Engineer: The target is an Ig-like domain-containing protein from Escherichia coli.

Target sequence: PASASVKVGATTTLTFTVKPDGASDKAISVHSSDPQTATVTLNGLVATVKGVKQGSVSIVGMTADGNFVAVAAVAVSAAG

Starting nanobody, numbered sequentially like the target: QVQLQESGGGLVAAGGSLRLSCAASGNISDIFVTGWYRQAPGKERELVASIFSFGLTYYADSVKGRFTISRDNAKNTVYLAMASLKPEDTAVYYCAAKERDQFPGITNLTTEMAYWGQGTQVTVSS

The predicted pose of the binder on its target:
């Protein structure tokens, strides 16, 4: 999805389908535009985003060859 | 609209260095990624390096360790520092940029960049 939300201290998941035909063959990387607002880790093709501080970030998924990129906006809201 | 202007190309001996500049002007506040590309005669254009507005960089394997991409936000300019140049690096080098709101799905950075410069020739003599 192009966007998601998460509360501070919580996590949500994103699936970046950066190469639609081949789940078995290409590594991807994921990156947060501001890890002090939200962090991201990758397991397989599923990225886990953890809210750190209220704000917004872009989470970028990219193929190893750098040619294909997907971007998701994540809003981090205050803990309830 | 964004306009991109490359400069810094030229002829250099193998082992030498050059720094390319990609100056951006116009409505530049939303540039999210800038890339350097090259096209040698008879070859397809290839991504050499890219830099995102938040600082993430990527380098093609053929240039990793030799080229460095950087950005000076005050001058709205992206640089490609090229060291240890080889004849195989001979090509026309282009910069291109894309704005944050131009990623509606999976984006091919080689074919779907929004703004392109006119290119600058780099020739590395043996």
């Amino acid at each position: 999805p192009a966007s998601a939300s998460v509360k501070v201290g919580a996590t949500t998941t994103l699936t970046f389908t950066v190469k639609p035909d081949g789940a078995s063959d290409k590594a991807i990387s994921v990156h947060s535009s501001d890890p002090q607002t939200a962090t991201v880790t990758l397991n397989g093709l599923v990225a886990t985003v953890k809210g750190v501080k209220q704000g917004s970030v872009s989470i970028v998924g990219m193929t190893a060859d750098g040619n294909f990129v997907a971007v998701a906006a994540v809003a981090v809201s205050a803990a309830g | 609209q964004v306009q991109l202007q490359e400069s810094g190309g030229g002829l250099v001996a193998a082992g030498g260095s050059l720094r390319l500049s990609c100056a951006a002007s116009g409505n530049i506040s939303d540039i999210f990624v800038t890339g350097w590309y090259r096209q040698a005669p008879g070859k397809e254009r290839e991504l050499v390096a890219s830099i995102f507005s938040f600082g993430l960089t990527y380098y093609a394997d053929s240039v990793k360790g030799r080229f460095t991409i950087s950005r000076d936000n005050a001058k709205n300019t992206v640089y490609l520092a090229m060291a240890s140049l080889k004849p195989e690096d001979t090509a026309v080098y282009y910069c291109a940029a894309k704005e944050r709101d131009q990623f509606p799905g999976i984006t091919n950075l080689t074919t779907e960049m929004a703004y392109w410069g006119q290119g600058t020739q780099v020739t590395v003599s043996s």

Analyst: Every structure and effect on binding here is a computed guess, presumably reasonable, rather than a measurement.

Engineer: What does Y to K at position 58 of the binder do?

Analyst: It is predicted to be beneficial, and this candidate becomes the reference. In CDR2, Y58 lies against target D65 and G66 and hydrogen-bonds to the D65 backbone. K58 gives up that bond and rests on target M62 and G66. Binder T110 also trades its hydrogen bond to target N67 for simple contact. These changes don't readily explain the gain.

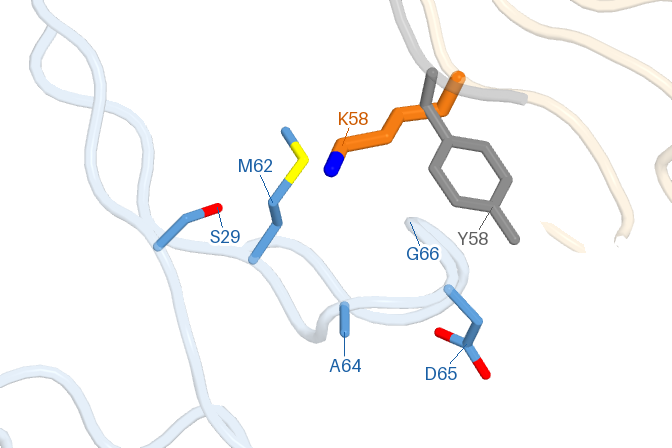
Y to K at position 58, with the old side chain gray, the new one orange, and target residues including M62, D65 and G66 blue. Dashes in these pictures mark polar contacts in a single prediction; the text counts only contacts that most of the models share.

Engineer: What about V to L at position 33, K to H at 58 and T to L at 110?

Analyst: Predicted affinity rises, and all three carry forward. H58 keeps target M62 and G66, adds D65 and hydrogen-bonds to the A64 backbone. Binder position 33 has no steady contact either way, while 110 stays against target N67, now joined by binder L109. Binder F52 and L56 lose target M62, and F54 loses target H31. A small polar ring may suit the target's loop, but no substitution is isolated.

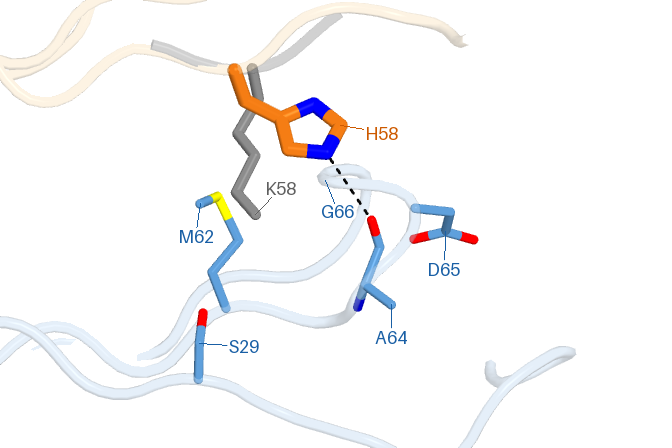
K to H at position 58, beside target M62, A64, D65 and G66.

Engineer: And F to Y at position 52, F to N at 54 and N to L at 108?

Analyst: That ranks far lower, so the reference stays. In the reference, binder F52 covers target V60 and V69, F54 meets target S32, S33 and V60, and N108 touches target F68. The candidate cannot be placed reliably on the target, leaving no new contacts to interpret.

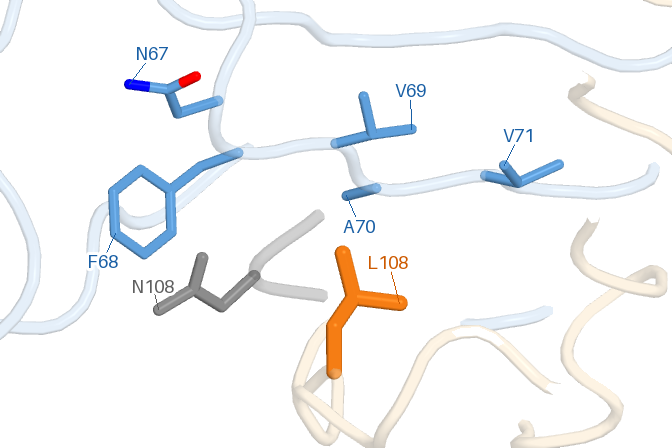
N to L at position 108, overlaid on the reference pose near target N67, F68 and V69.

Engineer: How do F to L at position 32, R to K at 100 and L to T at 110 fare?

Analyst: The candidate is predicted to bind more weakly and is dropped. In CDR1, F32 spans target S58, V60 and V71, whereas L32 reaches only V71. In CDR3, K100 loses the arginine's hydrogen bond to target S58. Binder T110 still touches target N67. Reduced coverage around S58 is a plausible cause.

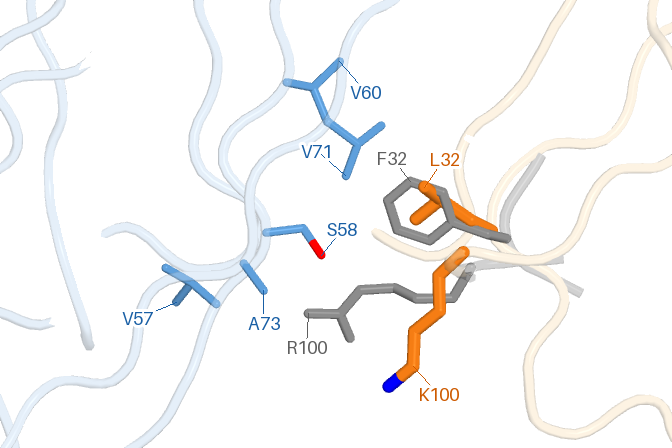
F to L at position 32 and R to K at 100, with target S58, V60 and V71.

Engineer: What about T to V at position 107 alone?

Analyst: It is predicted to be neutral, and T107 stays. Both residues form a backbone-to-backbone hydrogen bond with target V69, which suggests the threonine hydroxyl is dispensable.

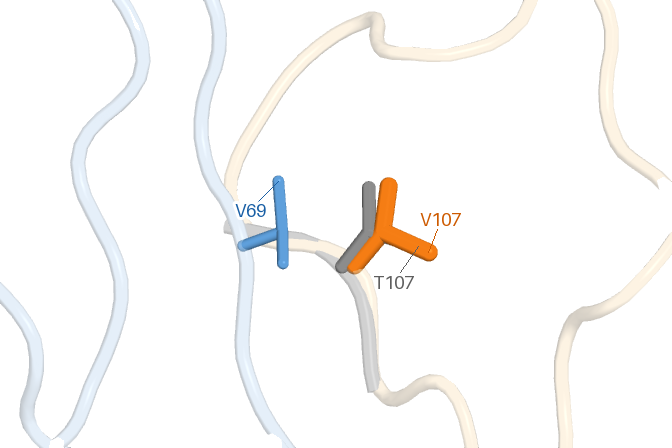
T to V at position 107, next to target V69.

Engineer: Take F to R at position 54, L to F at 56 and T to S at 107.

Analyst: That is a large predicted loss, so none is kept. R54 retains target S33 and forms a salt bridge with D34, but leaves S32 and V60. Binder F56 adds target M62 to its H31 contact, and S107 keeps the backbone bond. An exposed salt bridge may be poor compensation for uncovering a valine, though the other substitutions could contribute.

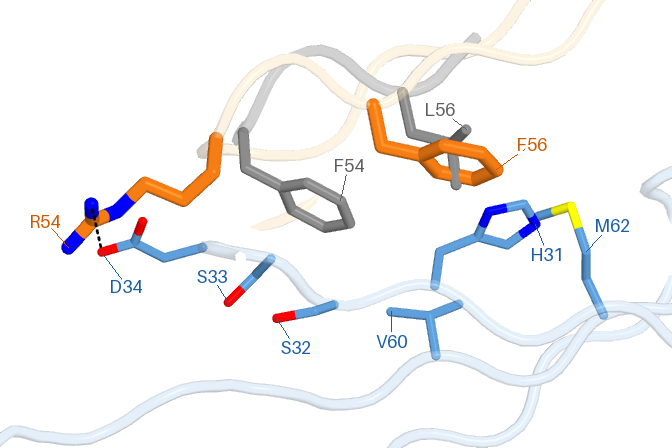
F to R at position 54 and L to F at 56, with target H31, S33, D34, V60 and M62.

Engineer: What happens with only F to I at position 52?

Analyst: Predicted affinity falls sharply, and F52 remains. The ring reaches target V60 and V69, while isoleucine reaches only V60. New contacts elsewhere, including a backbone bond from binder G105 to target V71, don't rescue it. This hydrophobic patch seems to prefer a broad ring to a branched chain.

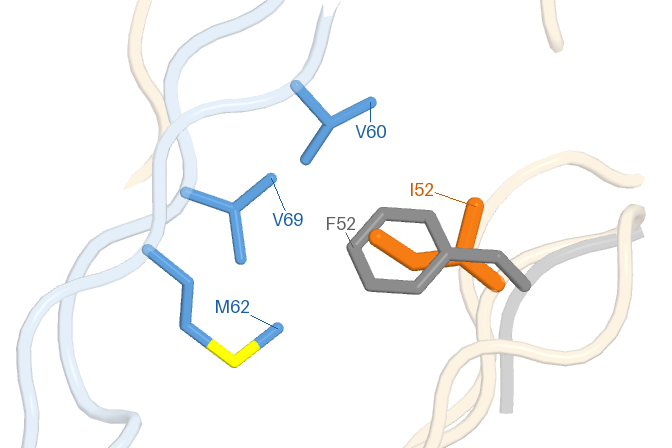
F to I at position 52, facing target V60, M62 and V69.

Engineer: And F to I at position 32, I to D at 106 and L to Q at 110?

Analyst: Together they are predicted to be deleterious, and the reference holds. I32 keeps target V71 but loses S58 and V60. The pose shifts: binder D106 exchanges target V18 and F68 for a backbone bond with V71, and Q110 exchanges target N67 for one with V69. Binder F103 also loses V69. A charge may be unwelcome beside V18 and F68, but the shift makes the effects hard to separate.

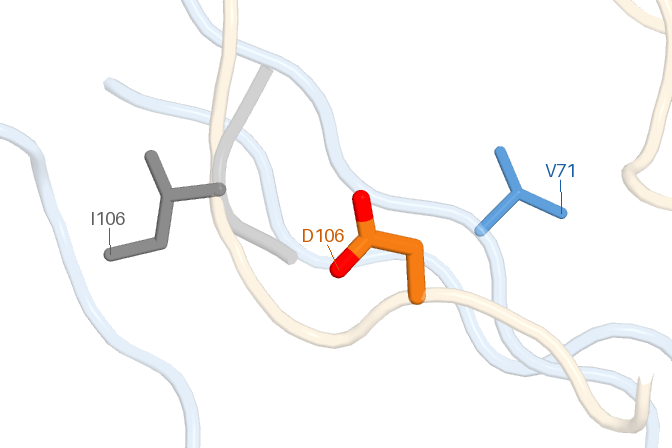
I to D at position 106 near target V71, with the reference binder overlaid on the new pose.

Engineer: How does F to T at position 52 compare with the reference?

Analyst: It ranks lower and is set aside. Threonine makes no lasting contact where phenylalanine covers target V60 and V69, again suggesting that the ring matters. The contacts don't explain why it costs less than isoleucine.

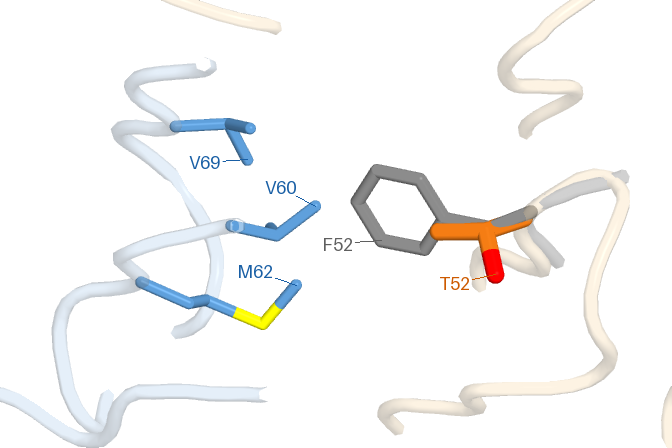
F to T at position 52, with target V60, M62 and V69.

Engineer: What of F to M at position 54, I to V at 106 and N to T at 108?

Analyst: The candidate is predicted to bind far more weakly and is not adopted. It sits in a different pose. M54 retains only target S33, and V106 leaves target V18 and F68 to graze L14. Binder T108 moves from target F68 to L14 and F16, hydrogen-bonding to the T15 and T17 backbones. These bonds belong to another arrangement, so they say little about the reference interface.

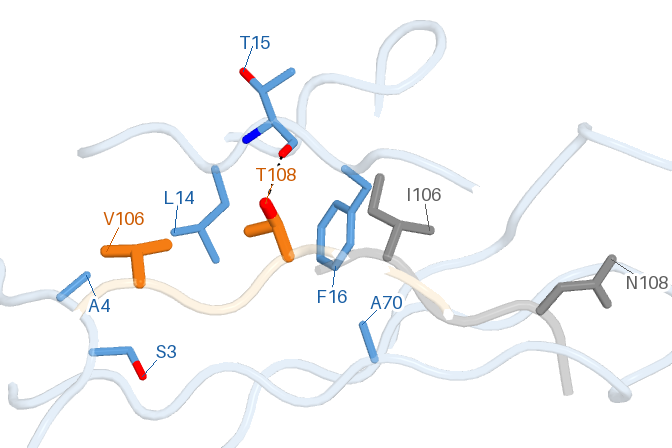
N to T at position 108 and I to V at 106 near target L14, T15 and F16, with the reference binder overlaid on the new pose.

Engineer: Consider F to R at position 54, L to D at 56 and R to L at 100.

Analyst: Predicted affinity falls steeply, leaving the reference unchanged. R54 hydrogen-bonds to the target S33 backbone but loses S32 and V60, while D56 adds a hydrogen bond to target H31. L100 swaps the bond to target S58 for contact with V71. Binder F32 loses S58 too, and F103 loses target V69 and V71. The new polar bonds apparently cannot replace the lost aromatic contacts.

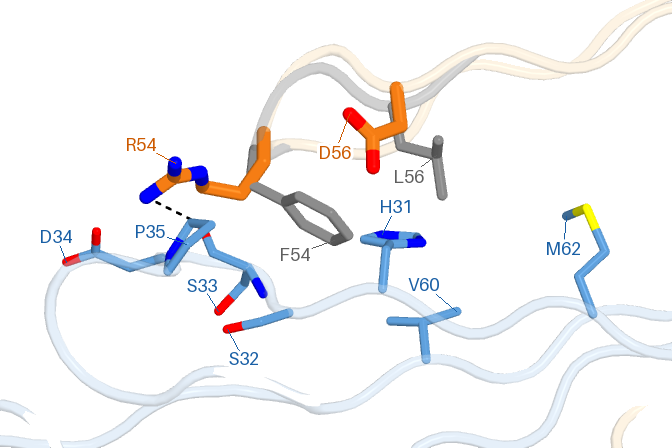
F to R at position 54 and L to D at 56, around target H31, S32, S33 and V60.

Engineer: What about L to I at position 33, E to L at 99 and L to V at 110?

Analyst: It ranks about level, so the reference stands. Binder positions 33 and 99 have no stable contact before or after, and V110 touches target N67 as leucine does. Binder F52 regains target M62 without evident benefit.

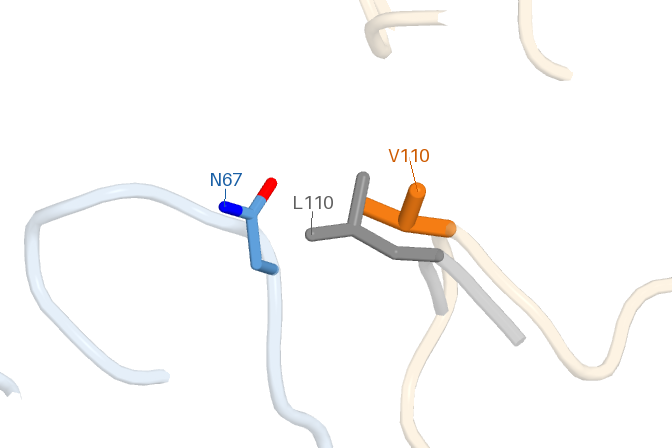
L to V at position 110, beside target N67.

Engineer: And F to A at position 52, I to L at 106 and L to F at 110?

Analyst: These are predicted to be strongly deleterious and are discarded. No dependable pose emerges. Alanine removes the ring that covers target V60 and V69, which fits the other losses at binder position 52, but the changes beside target V18, F68 and N67 could also matter.

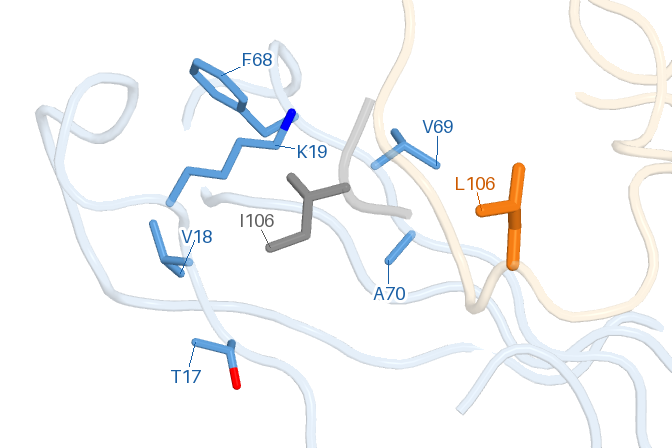
I to L at position 106, overlaid on the reference pose near target V18 and F68.

Engineer: What does I to M at position 106 do by itself?

Analyst: Predicted affinity is essentially unchanged, and the reference keeps I106. Methionine holds target V18 and F68 and extends to V69 and A70. Perhaps the cost of ordering a flexible chain offsets the extra contact.

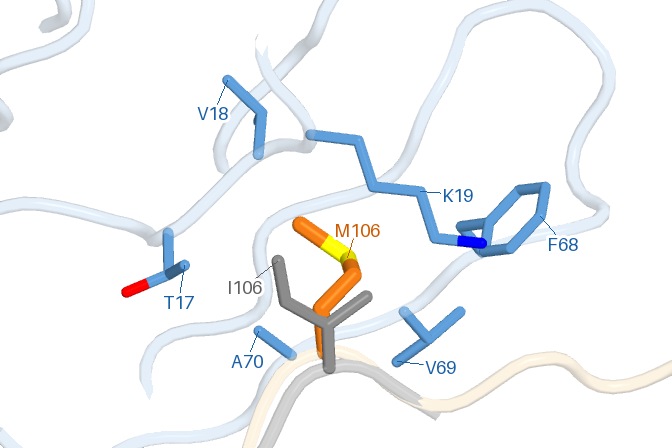
I to M at position 106, among target V18, F68, V69 and A70.

Engineer: And L to G at position 56?

Analyst: A large predicted loss follows, so L56 stays. Glycine loses the contact with target H31, and binder F54 loses target S32, although F52 picks up target M62. Leucine may both cover H31 and support its neighbour, and glycine may also loosen CDR2.

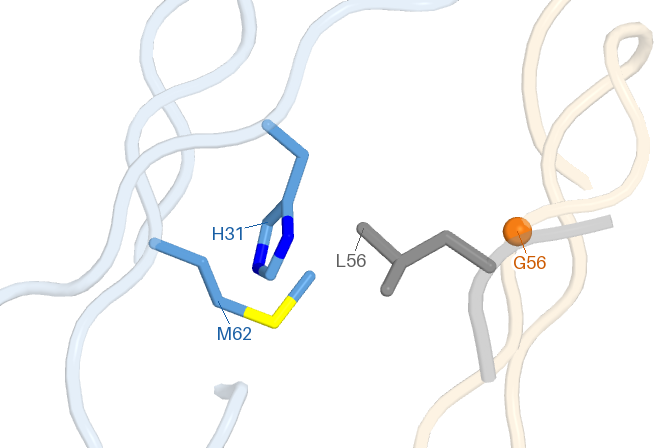
L to G at position 56, with target H31 and M62.

Engineer: What about R to W at position 100, P to R at 104 and I to P at 106?

Analyst: This candidate is predicted to bind more tightly and becomes the reference. W100 replaces the hydrogen bond to target S58 with contact across P1, S58, V71 and A73. P106 keeps target V18, leaves F68 and adds T17 and K19. Binder position 104 has no steady contact in either form. Binder F52 loses target V69, and F54 loses target S32. The broad indole plausibly suits this largely nonpolar surface, and proline may stiffen CDR3, but the gain belongs to the three together.

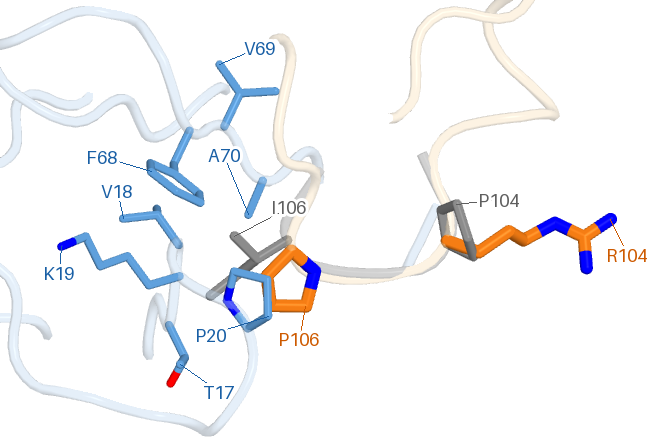
I to P at position 106 and P to R at 104, with target T17, V18, K19 and F68.

Engineer: Which design is best overall?

Analyst: That one, which ranks far higher than the start and has a confidently predicted interface. It carries L33, H58, W100, R104, P106 and L110.

Its sequence: QVQLQESGGGLVAAGGSLRLSCAASGNISDIFLTGWYRQAPGKERELVASIFSFGLTHYADSVKGRFTISRDNAKNTVYLAMASLKPEDTAVYYCAAKEWDQFRGPTNLLTEMAYWGQGTQVTVSS

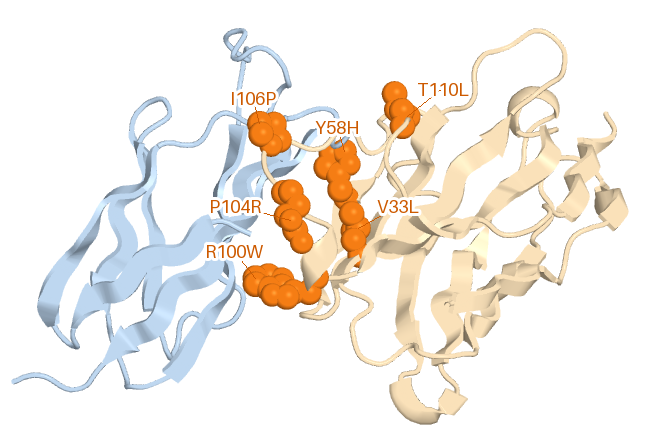
The whole final complex, with the target pale blue, the binder pale orange and side chains that differ from the start as orange spheres.

Engineer: What does this target want from a binder?

Analyst: The predictions favor aromatic cover of target V60, V69 and V71, supplied by binder F32, F52, F54, W100 and F103. They also favor leucine at binder position 56 against target H31, and histidine at 58 beside the target's A64 to G66 loop. Single substitutions support F52 and L56 most directly. The others rest on combined changes or, for F103, contacts alone.

In CDR3, the favored designs keep backbone bonds from binder positions 107 and 109 to target V69 and N67, a nonpolar residue at 106 near target V18, and N108 against target F68. Valine appears tolerated at 107 and 110.

The predictions argue against shrinking F32 or F52, replacing F54, removing the side chain at 56, or trading hydrophobic cover for extra hydrogen bonds or a salt bridge.